# Mutations in a minibinder against an HTH merR-type domain-containing protein

The target was an HTH merR-type domain-containing protein from Phenylobacterium sp. SCN 70-31.

Target sequence: MRLFGVTARALRQYEAEGLIVACRDRFNVRYYDAATRRRIFWIVRLRGAGLPLCAIREALAVEGDNQLAAHAVDKLIPRRAELAEQLAHLDRLLADLSGTAGEIATEQWTSQARSPGALF

Starting binder sequence: GAFEKLLKIFEGDEEAIERFIDNARFIAYIYYEYGGSREELLEELEEFIDDMKEDFPNPEVKKYFIELFKEFA

The two are predicted to dock like this:
Amino acid sequence: MRLFGVTARALRQYEAEGLIVACRDRFNVRYYDAATRRRIFWIVRLRGAGLPLCAIREALAVEGDNQLAAHAVDKLIPRRAELAEQLAHLDRLLADLSGTAGEIATEQWTSQARSPGALF
Amino acid sequence: GAFEKLLKIFEGDEEAIERFIDNARFIAYIYYEYGGSREELLEELEEFIDDMKEDFPNPEVKKYFIELFKEFA
């Protein structure tokens, strides 16, 4: 599965939004210096965790890797809880669909008054 | 091949070419680390090259950048 944040289009977006700044040498060749590469690495990692760009911008607004990591953790903790809930929902749906193939046959047999949209 | 051609274009500035190579390796590393394939990177390669140097004096210069990127990506 391909992660967001690595394509040429994505890098252009980050530059247009002021998240990164490219350098140019005397031959007008674009490159990223060490500090910018570190920011790109953070952006790509946080995008891969599913953070929206606005949260990433807030995390990147601080100076220093320790403060950035702390702000990233603050954003990642609620994101982890959100993913856990999504995983739990997916697990319930998988269990329902796997058992539902058998239970649909059984419930059509035994369920009488309940309803309605569940039959579809 | 492409290194020597670009070296002439860059007026012998090996550091400029090495900087381009280093930048190409960084892009490829990020691409591969996060689930991209070499084939996918190569499909976008011309777009990356266009972003890296917007003012090619002729199409052959752009071709040499592409060849060098492929060599080190």

All structures were modeled, and every statement about binding is a prediction drawn from those models rather than a measurement.

## Design 1: Gly36Met

Gly36Met weakened predicted binding relative to the starting design. The methionine reached target Leu3 from a binder loop that had made no stable contact at this position. Elsewhere, salt bridges to target Arg12 and Arg24 were lost. Replacing a flexible glycine may have strained the loop.

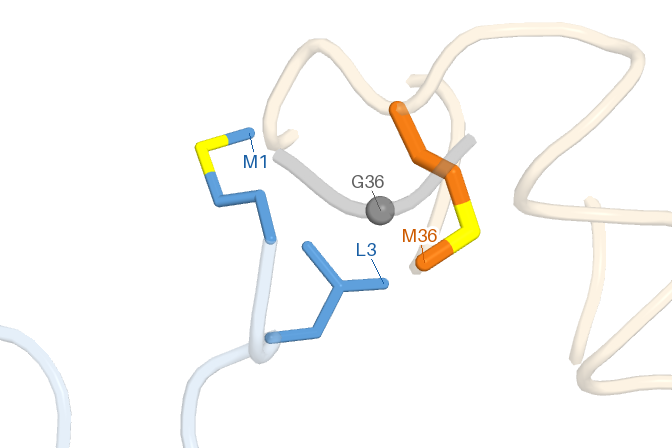
Gly36Met near target Met1 and Leu3, with the old side chain gray, the new one orange and target residues blue. Only one of the repeated predictions is pictured each time, with dashes for its possible hydrogen bonds; only those that persist from model to model count as bonds in the text.

## Design 2: Ile30Leu, Gly36Met, Phe56Asn

Ile30Leu, Gly36Met and Phe56Asn together were computed to be strongly unfavorable. In binder helix 2, Ile30 had rested against target Val6, Phe41 and Val44, whereas leucine missed Val44, suggesting a poorer fit to this hydrophobic patch. Positions 36 and 56 made no lasting target contact before or after, and the loss could not be assigned to one mutation.

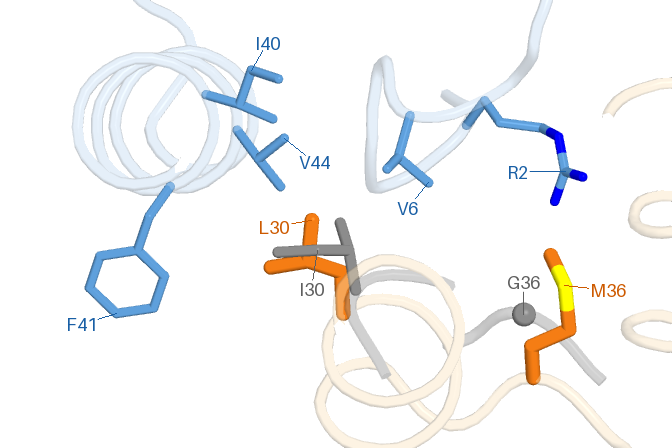
Ile30Leu and Gly36Met with target Arg2, Val6, Ile40, Phe41 and Val44.

## Design 3: Phe20Ile, Tyr34Glu, Phe48Trp

Combining Phe20Ile, Tyr34Glu and Phe48Trp improved predicted binding. In helix 2, Ile20 settled against target Val29, which phenylalanine had only grazed. Tyr34 had lain against target Leu3, Phe41, Val44 and Arg45; glutamate instead met the target's N-terminal loop, touching Phe4 and hydrogen bonding with Arg2 and the Gly5 backbone. In helix 3, Trp48 made only light contacts where phenylalanine had leaned on target Thr7 and Ala8. All three mutations were carried forward.

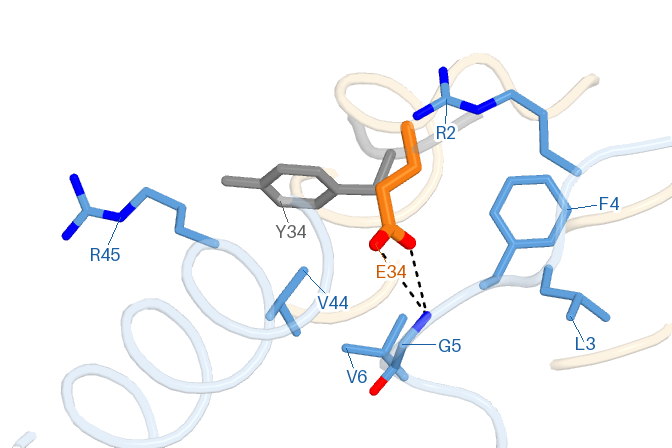
Tyr34Glu with target Arg2 through Val6, Val44 and Arg45.

## Design 4: Glu34Ala

Glu34Ala was predicted to be highly damaging compared with design 3, the best design so far. Alanine touched target Leu3 but lost the hydrogen bonds to the N-terminal loop, and binder Ile30 lost contact with target Val44. A methyl group apparently could not replace the carboxylate's reach and polarity.

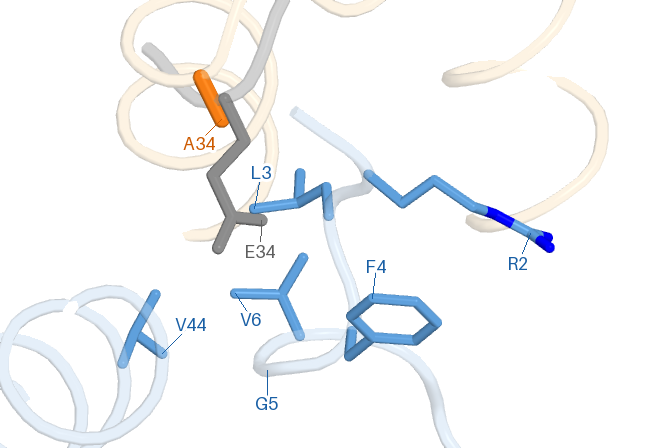
Glu34Ala with target Arg2 through Val6 and Val44.

## Design 5: Glu34Tyr

The reversion Glu34Tyr was expected to reduce affinity. Tyrosine contacted target Val44 but gave up the loop hydrogen bonds. Because Ile20 and Trp48 remained, this isolated a contribution from Glu34, probably through its carboxylate accepting a hydrogen bond from the target backbone.

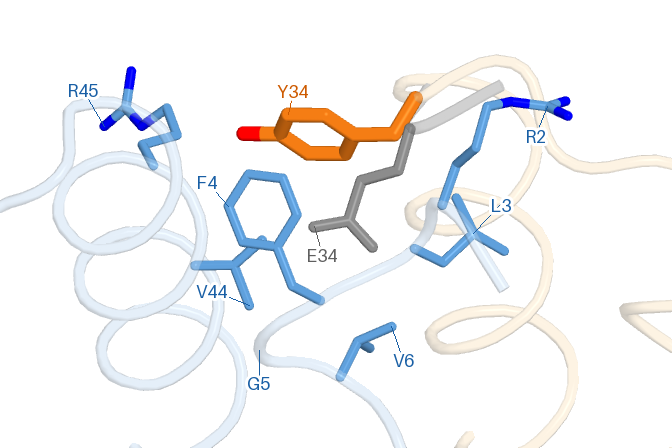
Glu34Tyr with target Arg2 through Val6, Val44 and Arg45.

## Design 6: Lys53Leu

With Lys53Leu, predicted binding was stronger. This helix 3 position kept its contact with target Val29 while losing lysine's hydrogen bond to the target Phe27 backbone, and binder Phe10 also met Val29. An uncharged, hydrophobic side chain plausibly suited this nonpolar spot on an arginine-rich hairpin. This became the best design so far.

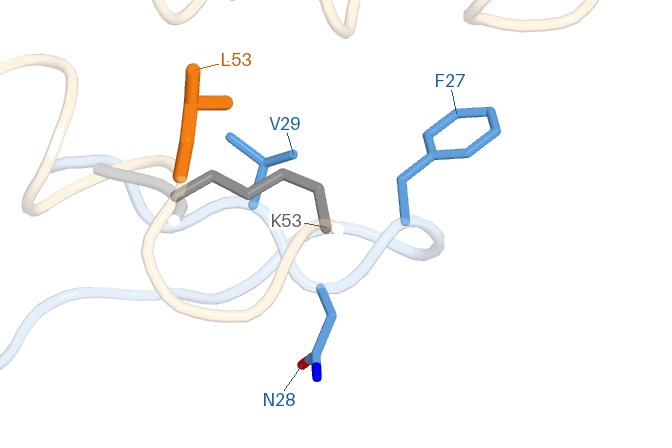
Lys53Leu with target Phe27, Asn28 and Val29.

## Design 7: Glu11Ala

Glu11Ala left predicted binding essentially unchanged from design 6 and was not kept. The loop glutamate had formed a salt bridge with target Arg26 and touched Phe27; alanine merely brushed Arg26. Binder Asp13 engaged the same residues and may have made Glu11 redundant.

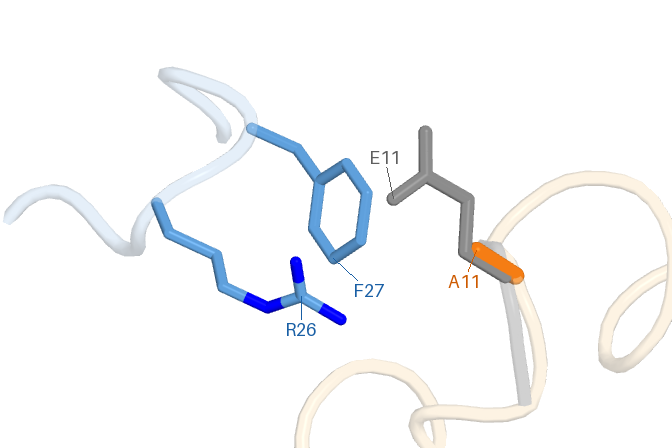
Glu11Ala with target Arg26 and Phe27.

## Design 8: Glu47Val

Glu47Val was predicted to be tolerated, without benefit. Valine in helix 3 lost the salt bridge to target Arg12 and most of the contact with Ala8. Binder Glu54 picked up Arg12, possibly compensating.

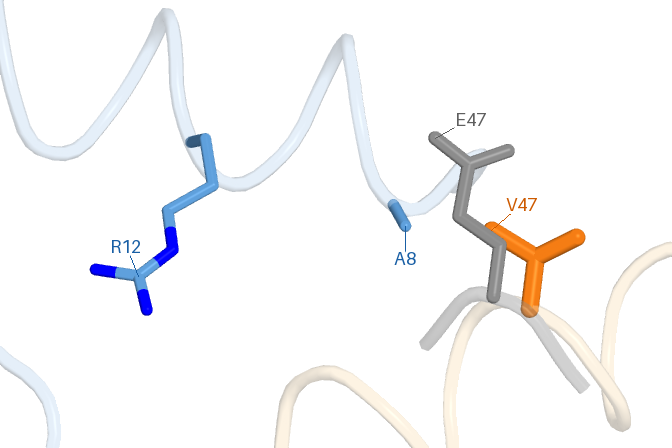
Glu47Val with target Ala8 and Arg12.

## Design 9: Asp55Ser

Asp55Ser was computed to be neutral. The loop aspartate had paired with target Arg24, while serine only skimmed Asn28. Binder Glu54 also bridged to Arg24, which may explain why the charge was dispensable.

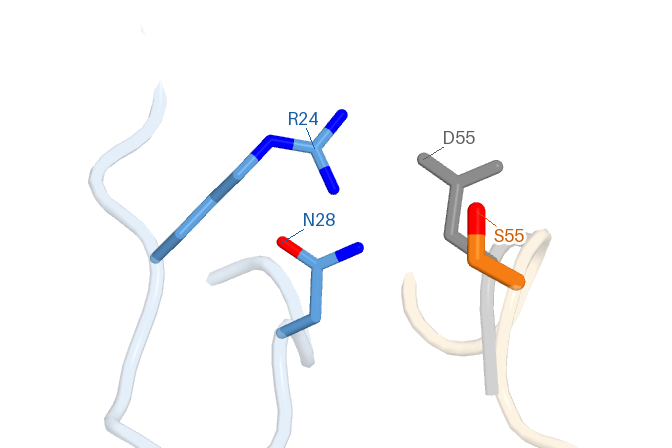
Asp55Ser with target Arg24 and Asn28.

## Design 10: Glu47Asp

Predicted binding was unchanged by Glu47Asp. The shorter acid no longer bridged to target Arg12 and hardly reached Ala8. As with valine, the result suggested that these contacts mattered little, perhaps because binder Asp51 also paired with Arg12.

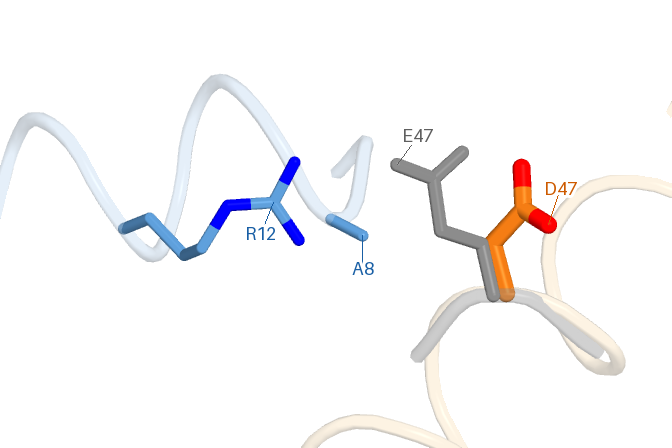
Glu47Asp with target Ala8 and Arg12.

## Design 11: Leu53Met

Leu53Met was expected to have little effect on affinity, and leucine was retained. Methionine preserved the contact with target Val29, consistent with a preference for an uncharged hydrophobic residue rather than one exact shape.

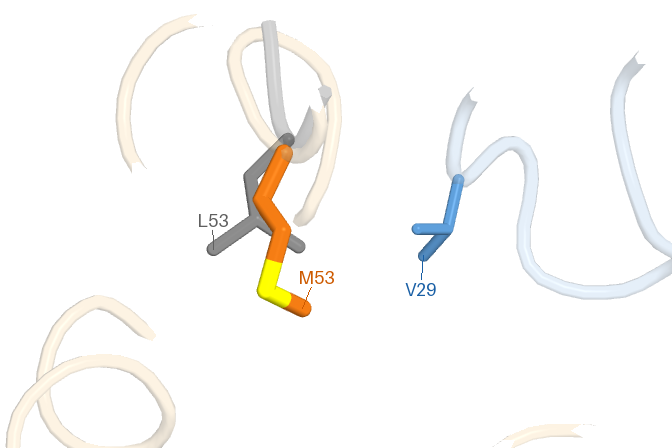
Leu53Met with target Val29.

## Design 12: Glu11Gln

Glu11Gln made no appreciable difference to predicted binding. The amide stayed against target Phe27 but lost the salt bridge to Arg26, again suggesting that this charge was unnecessary.

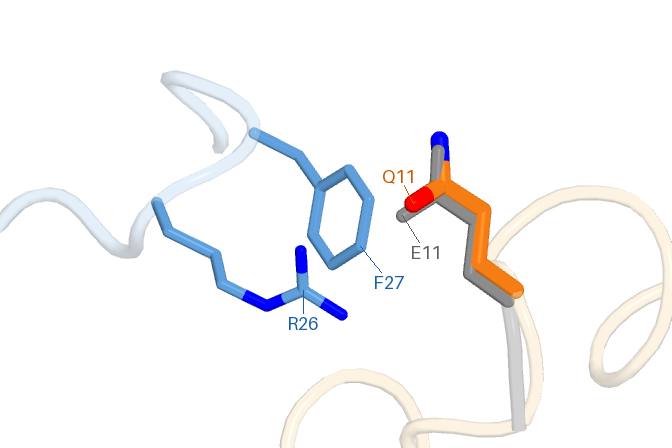
Glu11Gln with target Arg26 and Phe27.

## Design 13: Phe10Tyr, Glu11Gln, Asp51Ser

Phe10Tyr, Glu11Gln and Asp51Ser were jointly predicted to be tolerated and were not adopted. In helix 1, Tyr10 kept target Phe27, lost Val29 and gained a backbone hydrogen bond with Arg26, while Gln11 again gave up its salt bridge. In helix 3, Ser51 lost target Arg12 but retained the backbone hydrogen bond with Arg30 and added another to that residue. The new hydrogen bonds may have offset the lost charge pairs.

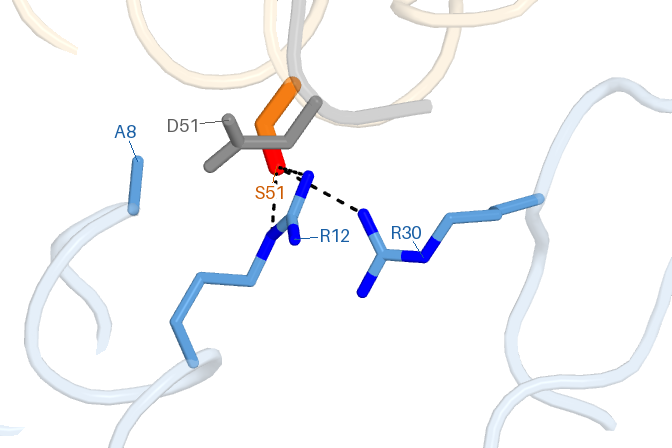
Asp51Ser with target Ala8, Arg12 and Arg30.

## Design 14: Asn23Ile, Glu34Ser, Phe56Val

Predicted binding was much weaker with Asn23Ile, Glu34Ser and Phe56Val. In helix 2, Ile23 touched target Tyr31 but could not reproduce asparagine's hydrogen bond to the target Tyr32 backbone. Ser34 contacted target Leu3 instead of bonding to Gly5. Loop residue Phe56 had by now engaged target Phe27 and Val29, and valine kept only Val29. The change at 34 fitted the earlier losses there, although all three could have contributed.

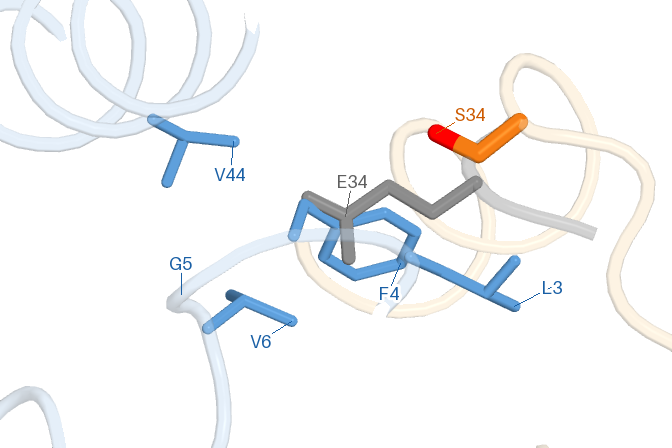
Glu34Ser with target Leu3 through Val6 and Val44.

## Design 15: Ile20Arg, Glu34Gln, Phe56Gln

The set Ile20Arg, Glu34Gln and Phe56Gln was expected to reduce affinity sharply. Arg20 kept its contact with target Val29 and added a hydrogen bond to its backbone and a salt bridge to Asp25. Gln34 touched target Leu3 and bonded to the backbone of Phe4 rather than Gly5, while Gln56 largely withdrew from target Phe27 and Val29. The new polar contacts seemingly did not make up for the lost carboxylate and aromatic ring, though no mutation was isolated.

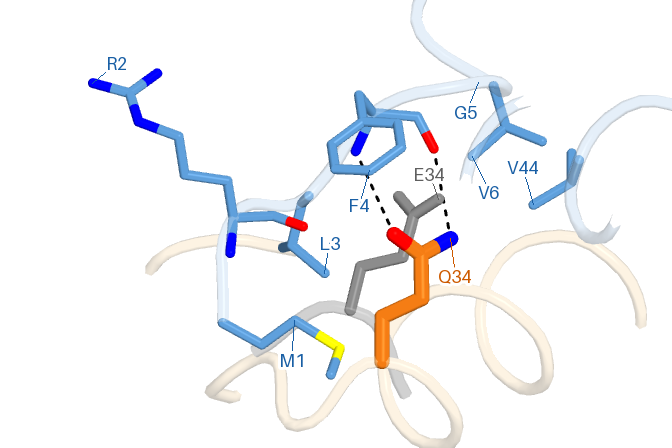
Glu34Gln with target Met1 through Val6 and Val44.

## Design 16: Glu11Asp

Glu11Asp was computed to be neither favorable nor unfavorable. Aspartate touched target Phe27 without bridging to Arg26, matching the indifference of this position to alanine and glutamine.

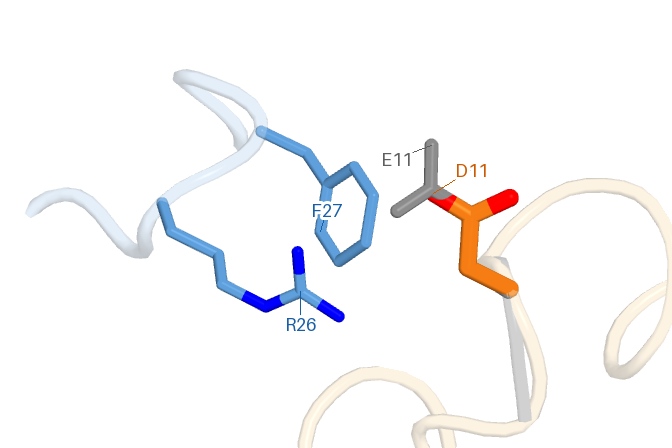
Glu11Asp with target Arg26 and Phe27.

## Design 17: Asp13Gln, Asn23Glu, Phe26Glu

Together, Asp13Gln, Asn23Glu and Phe26Glu were predicted to be severely damaging. The complex could not be modeled reliably, so the new contacts were unknown. Previously, Asp13 had paired with target Arg26, Asn23 had bonded to the target Tyr32 backbone, and Phe26 in helix 2 had nestled against target Arg37, Ile40 and Phe41. Placing a charge against that largely hydrophobic surface was one possible cause.

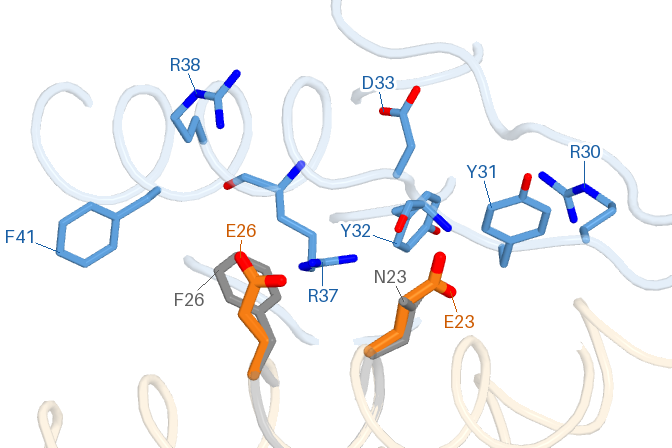
Phe26Glu and Asn23Glu laid onto the earlier design's pose, with target Arg30 through Asp33, Arg37, Arg38 and Phe41.

## Design 18: Asp13Lys, Tyr29Trp, Glu47Leu

Asp13Lys, Tyr29Trp and Glu47Leu greatly reduced predicted binding. Lys13 still touched target Phe27 but put a positive charge beside Arg26 in place of a salt bridge. Trp29 in helix 2 made fuller contact with target Phe41, Leu47 lost Arg12, and binder Glu54 switched from target Arg24 and Arg30 to Arg12. Since other replacements at 47 had been tolerated, repulsion at 13 was a reasonable suspect, but the bulkier Trp29 could not be excluded.

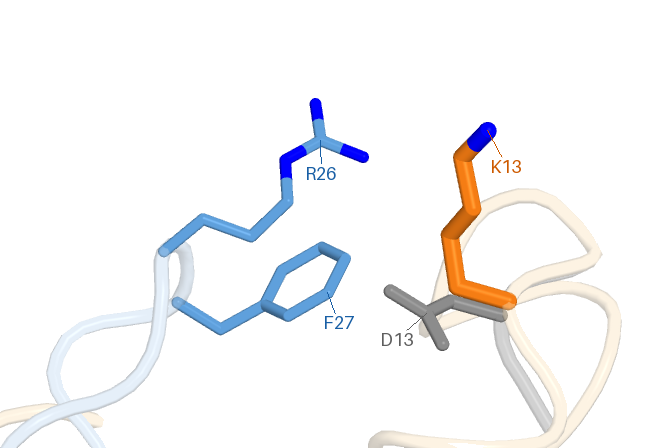
Asp13Lys with target Arg26 and Phe27.

## Final design and target preferences

Design 6 was the best overall, carrying Phe20Ile, Tyr34Glu, Phe48Trp and Lys53Leu. Its interface was modeled with confidence, and its predicted binding was far stronger than that of the starting design.

Final binder sequence: GAFEKLLKIFEGDEEAIERIIDNARFIAYIYYEEGGSREELLEELEEWIDDMLEDFPNPEVKKYFIELFKEFA

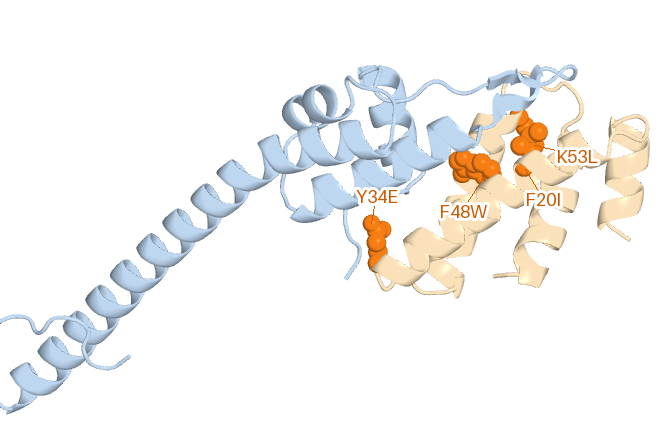
The final complex, with the target pale blue, the binder pale orange and side chains that differ from the start shown as orange spheres.

The predictions most clearly favored glutamate at binder position 34, bonding to the backbone of the target's N-terminal loop, and leucine or methionine at 53, against target Val29. Binder Phe10, Ile20 and Phe56 added hydrophobic cover around target Phe27 and Val29, while Phe26 and Ile30 covered the patch formed by target Val6, Ile40, Phe41 and Val44. Binder Asn23 bonded to the target Tyr32 backbone, Met52 paired backbone to backbone with target Arg30, and Asp13 faced target Arg26. Support for keeping these other residues came only from modeled contacts or combined mutations.

The predictions disfavored replacing Glu34 or Gly36, as well as combinations that put polar residues at 26 or 56 or a positive charge near target Arg26. Salt bridges from binder positions 11, 47 and 55 were individually dispensable, so the models favored preserving backbone hydrogen bonds and hydrophobic fit over keeping every charge pair.